# Changing a minibinder against molybdenum cofactor biosynthesis protein B

The binder covers a surface of molybdenum cofactor biosynthesis protein B, from Candidatus Bipolaricaulota, where polar loops run alongside helices bearing charged and hydrophobic side chains. It is a 76-residue minibinder that meets this surface with two helices. All structures here are computed, and the effect of each change is inferred from those predictions, not measured.

Target sequence: MTEHSGAEHTVKSVVCWIITVSDTRDESTDTSGKLIRERLESAGHRVALYRIIKNDPAQITEMVEQLKTDTHVQVVIFHGGTGISRKDQTARTLKKLYDEELDGFGELFRMLSYHEIGPYALLSRASAGIISKKLVFSLPGSEHAVRLALEKLILPVLGHAVRQL

Starting binder: SRTAKPVRETIDELQRDIAILEKFIKKFKAADGGEALKAADQIEEITGDIIEVATVLMGLIDKFKAEEAAALGLPN

The two are predicted to dock like this:
């Protein structure tokens, strides 16, 4: 048996999508999307799709329909469009589409964020859930938020979490 | 201090987002009708992104100042 204490979060290569939600960014200015890709690939995972979509419920829903039918993707990371303003659609849209929300992700993210930035963490929105046996994350767009989520939450458990689905 | 690097990185991100805002401000000023409306929506989005980054920066600055005061033996 090849399993050991590190097996649950780094042993297996996971097939990932990165979906940037932005009306203003392109590939050259999506530094948070680049950071997500770099962290996933450095951990041995495969980024099979990277796409920038508009901050639009219809485009977010279409990406969800695509991930439901894709037979290879295991994890999808949305980032951006998660603020509290009327225009920020990712959090609202995905919460309606999760088959089961992993409430602990948002709770831990805000707890970890509070440790680093104090009470301003109250304004941070992040979530995770299951859609068609695939793990879906919604992250804020800032580099600090995506680094925190990836390093402290997503990467340590990704391989194990995928195996449970 | 351990917080100085995250502070500098967040300042750099803020500066990049300000450059994006400047781009769309120029588009808004040069446009009319539907193109001006499109640019206004883009300004609204990048302004929201700037607010998020600035909020992170405020928290990091508070933490940095506390760490530096403690290292210097100053009351917080």
């Amino acid at each position: 048996m090849t399993e050991h204490s590190g097996a649950e979060h780094t042993v297996k290569s996971v097939v990932c999508w990165i979906i940037t939600v932005s009306d203003t960014r392109d590939e050259s200015t999506d530094t948070s999307g680049k950071l997500i890709r770099e962290r996933l690939e450095s951990a041995g995972h495969r980024v099979a799709l990277y796409r920038i979509i508009k901050n639009d419920p219809a485009q977010i829903t279409e990406m969800v329909e695509q991930l439901k039918t894709d037979t290879h993707v295991q994890v999808v990371i949305f980032h951006g469009g998660t603020g509290i303003s009327r225009k920020d659609q990712t959090a609202r849209t995905l919460k309606k589409l999760y088959d089961e929300e992993l409430d602990g992700f948002g709770e831990l993210f805000r707890m970890l964020s509070y440790h680093e930035i104090g009470p301003y963490a109250l304004l941070s929105r992040a979530s995770a859930g299951i859609i068609s046996k695939k793990l879906v994350f919604s992250l804020p767009g800032s580099e600090h938020a995506v680094r925190l989520a990836l390093e402290k939450l997503i990467l340590p458990v990704l391989g194990h979490a995928v195996r449970q689905l | 201090s351990r917080t100085a690097k995250p502070v500098r990185e967040t300042i750099d991100e803020l500066q990049r987002d300000i450059a994006i805002l400047e781009k769309f401000i120029k588009k808004f000023k040069a446009a009319d009708g539907g193109e001006a409306l499109k640019a206004a929506d883009q300004i609204e989005e990048i302004t929201g992104d700037i607010i998020e980054v600035a909020t992170v920066l405020m928290g990091l600055i508070d933490k940095f100042k506390a760490e530096e005061a403690a290292a210097l033996g100053l009351p917080n």

Each round changes the reference, meaning the best design so far, and is compared with it.

## Round 1: Arg16Glu and Thr55Ile

Arg16Glu in the binder's first helix and Thr55Ile in its second give a predicted loss. Arg16 lies against the target's Thr31 and forms a salt bridge with its Glu143, whereas glutamate finds no lasting partner. Position 55 touches the target's Tyr120 either way, so the charge reversal is the likelier cause.

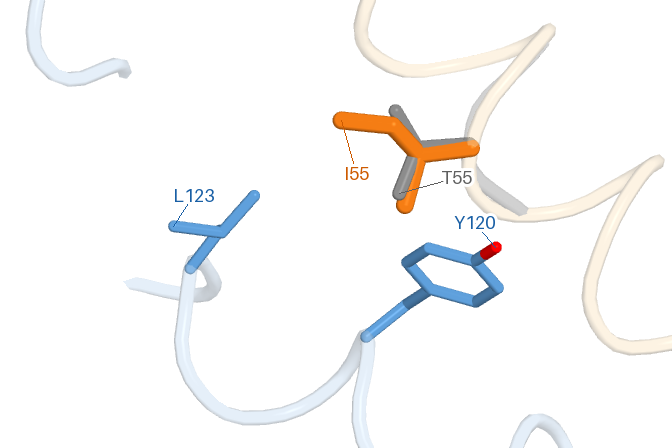
Thr55Ile near the target's Tyr120 and Leu123, with the old side chain gray, the new one orange and target residues blue, as in all close-ups. Throughout, dashed lines are the polar contacts of just the one model drawn; the text goes by what most predictions agree on, which may be fewer bonds.

## Round 2: Glu13Ala and Arg16Ile

Glu13Ala with Arg16Ile, both in the first helix, underperforms in silico. Glu13 rests on the target's Ser142 and Glu143, hydrogen-bonding to the latter's backbone despite their matching charges. Alanine hardly reaches Glu143, and isoleucine gives up Arg16's salt bridge. Nonpolar side chains seem a poor match for this polar patch.

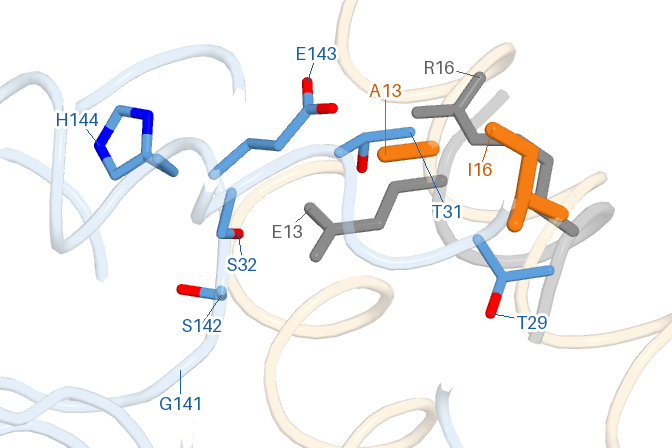
Glu13Ala and Arg16Ile with the target's Thr29, Thr31, Ser142 and Glu143.

## Round 3: Glu45Asp and Gly59Ala

Glu45Asp and Gly59Ala, in the second helix, are expected to hurt. Glu45 hydrogen-bonds to the target's Ser22 and Thr24 and to the backbone of Asp23 and Thr24. The shorter aspartate misses Ser22 and the Thr24 backbone, suggesting that reach matters. Ala59 meets the target's Ile117, but the binder's Leu60 loses it.

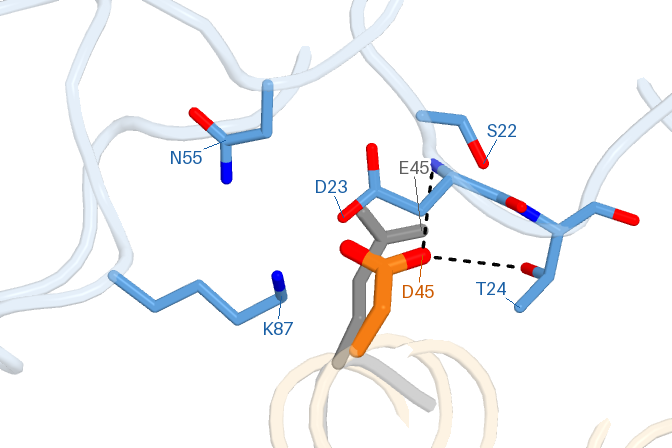
Glu45Asp beside the target's Ser22, Asp23, Thr24 and Lys87.

## Round 4: Glu13Asp and Asp62Thr

Glu13Asp plus Asp62Thr is predicted to impair binding. Asp13 retains the bond to the target's Glu143 backbone but no longer rests on Ser142, and the binder's Ile20 loses the target's Thr29. Asp62 only grazes the target's Tyr120, and threonine makes no steady contact. Charge alone may not be enough at position 13.

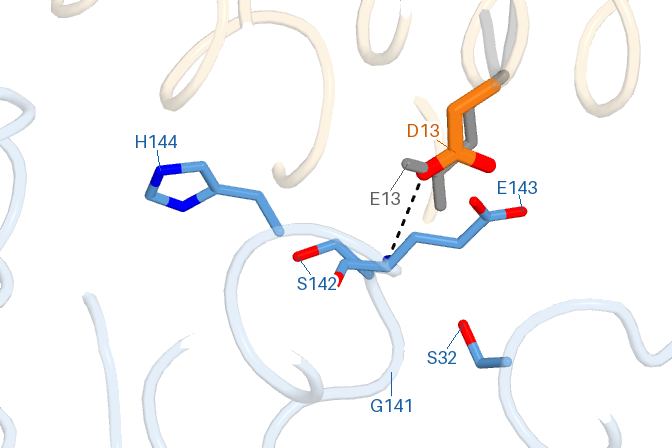
Glu13Asp next to the target's Ser142 and Glu143.

## Round 5: Val56Asp and Leu60Thr

The pair Val56Asp and Leu60Thr is predicted to be damaging. Both original side chains extend from the second helix onto the target's Ile117 and His144. Asp56 keeps His144 and bonds to the target's Ser142 but leaves Ile117, which Thr60 merely brushes. The new hydrogen bond apparently cannot repay the lost hydrophobic packing.

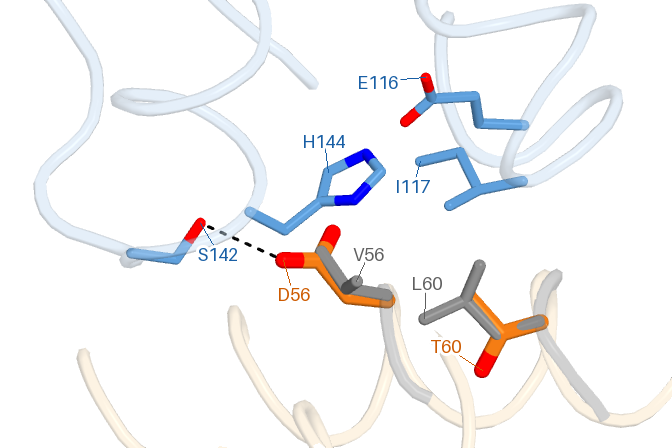
Val56Asp and Leu60Thr facing the target's Glu116, Ile117, Ser142 and His144.

## Round 6: Arg16Asn and Gly59Met

Arg16Asn with Gly59Met is predicted to be tolerated, roughly matching the reference, which stays in place. Asparagine trades the salt bridge for a hydrogen bond to the backbone of the target's Thr29. Met59 settles on the target's Ile117 as the binder's Leu60 loses it. Gains and losses may simply cancel.

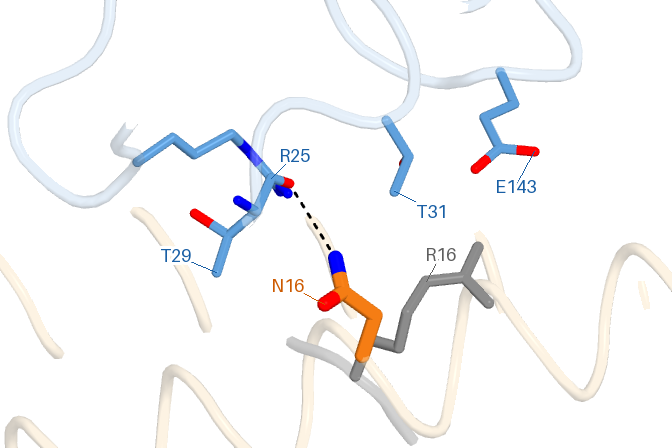
Arg16Asn among the target's Arg25, Thr29, Thr31 and Glu143.

## Round 7: Glu44Ala and Val56Ile

Glu44Ala and Val56Ile bring a predicted gain, and both enter the reference. Glu44 only skims the target's Lys87, and alanine has no steady partner. Ile56 meets the same target residues as valine, Ile117 and His144. Its extra carbon may fill that space better, though the contacts do not settle which change helps.

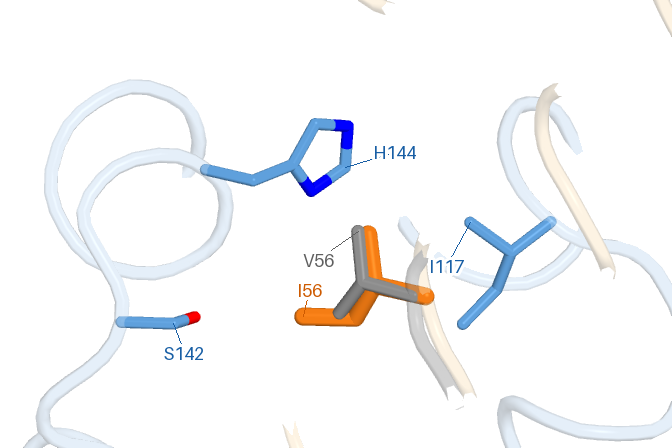
Val56Ile against the target's Ile117, Ser142 and His144.

## Round 8: Glu13Met and Asp41Asn

With Glu13Met and Asp41Asn, the predicted loss is large. Methionine still lies against the target's Ser142 and Glu143 but lacks the backbone hydrogen bond, which suggests that packing is no substitute. Asn41 drops a faint contact with the target's Arg86. The binder's Lys63 also parts from the target's Glu116, and its Glu52 from the Ser142 backbone.

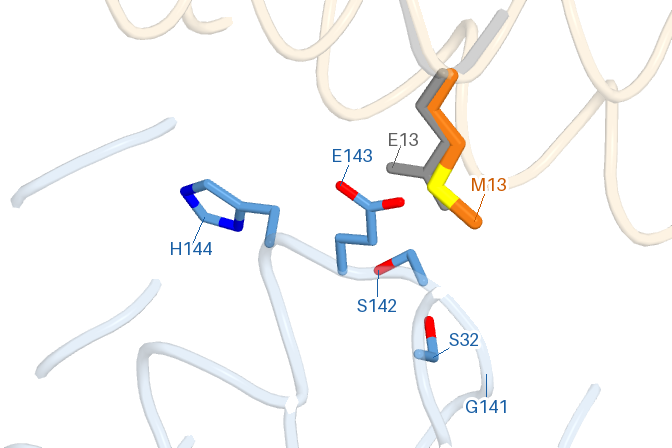
Glu13Met alongside the target's Ser142, Glu143 and His144.

## Round 9: Arg16Glu and Asp49Glu

Arg16Glu combined with Asp49Glu is expected to hurt badly. Position 16 now brings a negative charge near the target's Glu143, turning attraction into probable repulsion. Glu49 preserves the salt bridge to the target's Arg25, although its extra length could contribute. The binder's Glu52 again loses its bond to the target's Ser142 backbone.

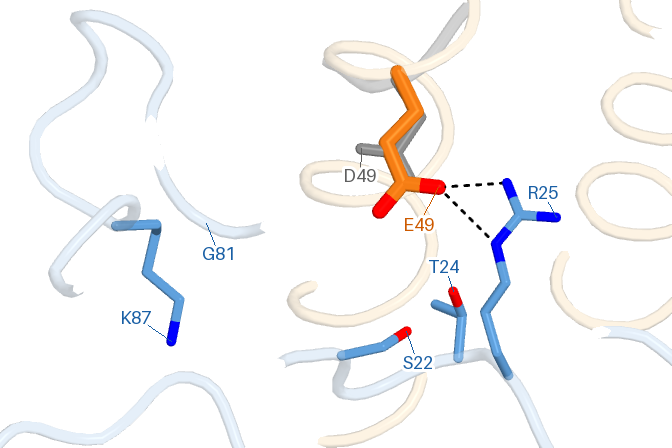
Asp49Glu near the target's Thr24, Arg25 and Lys87.

## Round 10: Arg16Phe and Glu52Lys

Arg16Phe together with Glu52Lys underperforms severely in silico. In the reference, Arg16 pairs with the target's Glu143, while Glu52, in the second helix, hydrogen-bonds to the target's Thr82 and Ser142. Neither replacement can accept a hydrogen bond through its side chain or pair with Glu143 as Arg16 does from that position. The variant cannot be placed reliably on the target, so its contacts are unknown.

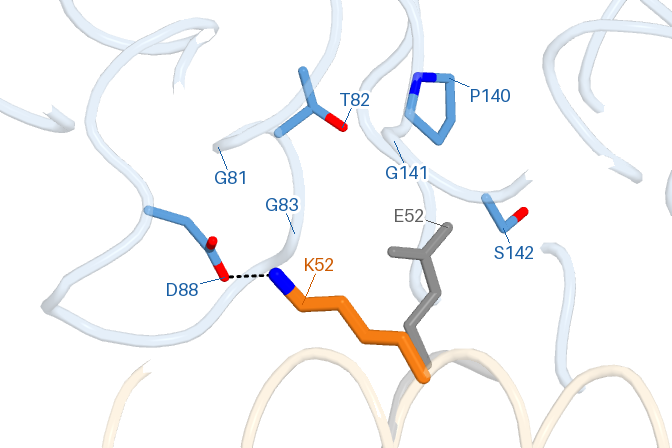
Glu52Lys with the target's Thr82, Gly141 and Ser142.

## Round 11: Glu52Val and Val53Ala

Glu52Val and Val53Ala are predicted to impair binding sharply. Val52 scarcely touches the target's Ser142 and cannot make glutamate's hydrogen bonds, while Ala53 gives up a marginal contact with the same serine. The binder's Leu60 and Lys63 also lose packing on the target's Ile117 and Glu116. Both rounds that replace Glu52 fit a preference for a hydrogen-bond acceptor.

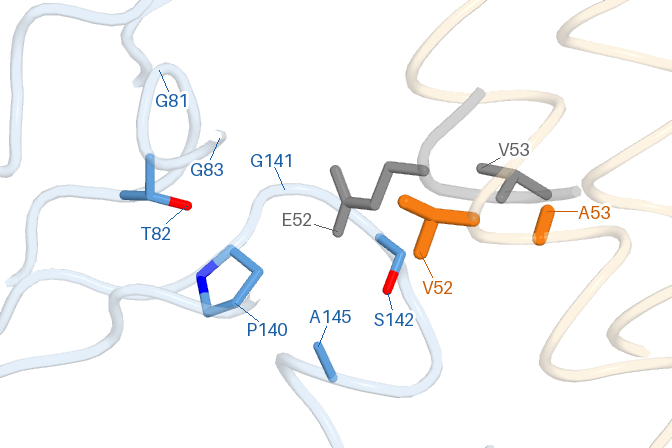
Glu52Val and Val53Ala by the target's Thr82, Gly141 and Ser142.

## Round 12: Pro6Phe and Asp41Ser

Pro6Phe with Asp41Ser outperforms the reference in silico, and both are carried forward. Pro6, early in the first helix, has no steady target contact, whereas phenylalanine lays its ring against the target's His144. Ser41 exchanges a glancing contact with the target's Arg86 for a hydrogen bond to Lys87. Either addition could explain the gain.

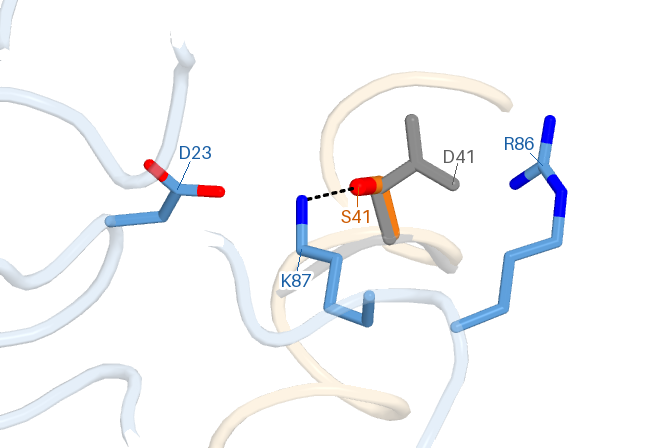
Asp41Ser near the target's Asp23, Arg86 and Lys87.

## Round 13: Asp17Tyr and Phe24His

Asp17Tyr and Phe24His, in the first helix, yield a predicted loss. Tyr17 packs against the target's Arg25 and hydrogen-bonds to it, but aspartate's salt bridge is gone. His24 touches the target's Thr24 as phenylalanine does. The arginine probably prefers a charged partner, though the more polar ring at position 24 may also cost something.

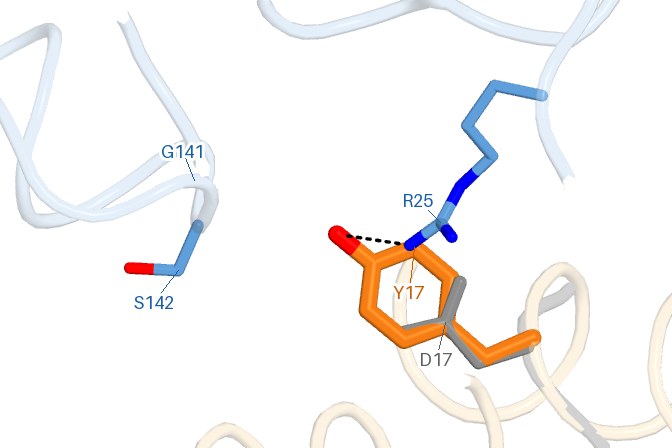
Asp17Tyr beside the target's Arg25, Gly141 and Ser142.

## Round 14: Glu13Leu and Leu60Ile

Glu13Leu plus Leu60Ile is predicted to be highly damaging. Leu13 touches the target's Glu143 but loses Ser142 and the backbone bond. Ile60, branched closer to the main chain, comes away from the target's Ile117 and His144. The binder's Glu9 also loses its salt bridge to the target's Arg147, and new contacts from Lys63 to the target's His115 evidently do not compensate.

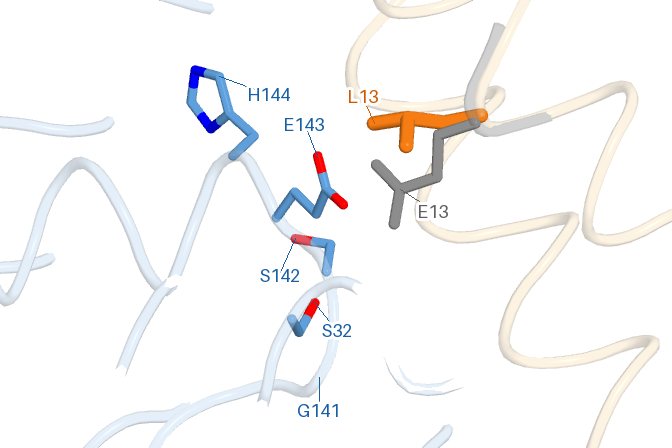
Glu13Leu next to the target's Ser142, Glu143 and His144.

## Round 15: Lys38Glu and Lys63Thr

Lys38Glu and Lys63Thr, toward opposite ends of the second helix, are expected to help, and both join the reference. Lys38 has no steady partner, while glutamate forms a salt bridge with the target's Lys54. Thr63 replaces lysine's packing on the target's Glu116 with a hydrogen bond to its backbone. Together they may secure both ends of the helix.

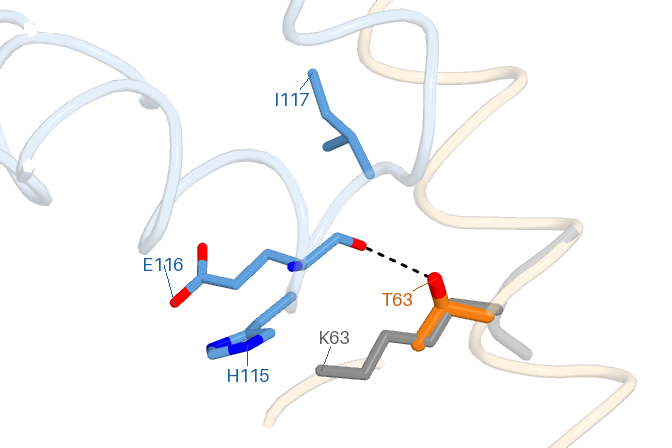
Lys63Thr with the target's His115, Glu116 and Ile117.

## Round 16: Glu45Lys and Asp62Glu

Glu45Lys and Asp62Glu produce a large predicted loss. Lys45 forms a salt bridge with the target's Asp23 but gives up glutamate's hydrogen bonds around Ser22, Asp23 and Thr24, which seem to matter more than charge matching. Glu62 has no steady contact. The binder's Arg2, Glu9 and Ser41 also lose their links to the target's Glu151, Arg147 and Lys87, respectively.

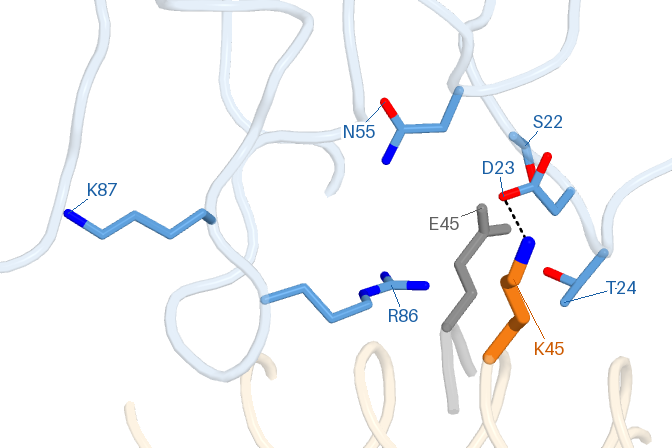
Glu45Lys among the target's Ser22, Asp23, Thr24 and Lys87.

## What this target wants

The best design is the reference from round 15, carrying Pro6Phe, Lys38Glu, Asp41Ser, Glu44Ala, Val56Ile and Lys63Thr. It far outperforms the starting binder in silico, and its interface is predicted with confidence.

Final binder: SRTAKFVRETIDELQRDIAILEKFIKKFKAADGGEALEAASQIAEITGDIIEVATILMGLIDTFKAEEAAALGLPN

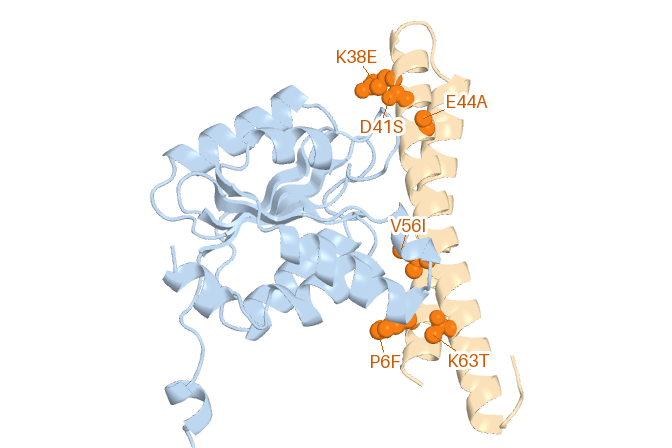
The final complex, with the target pale blue, the binder pale orange and side chains that differ from the start as orange spheres.

Every change came with a partner, so single-position preferences are inferences. On the polar surface, the predictions favor full-length glutamates at binder position 13, against the target's Ser142 and Glu143, and at position 45, against Ser22 to Thr24. They also favor keeping Glu52, although it has no steady contact in the final model. Binder Asp17 and Asp49 pair with the target's Arg25, and binder Arg16 with its Glu143, though asparagine appears tolerable at 16.

On the target's Ile117 and His144, the predictions favor hydrophobic side chains: binder Ile56 and Leu60, with Phe6 also on the histidine. Around the edges, they favor an acid at binder position 38 for the target's Lys54, and small hydroxyl side chains at 41 and 63 for its Lys87 and Glu116 backbone.

The predictions argue against an acid at binder position 16, nonpolar residues at 13 or 52, polar residues at 56 and 60, and shortening or reversing the charge of Glu45. A nearby like charge is not reason enough to replace a side chain that makes good hydrogen bonds.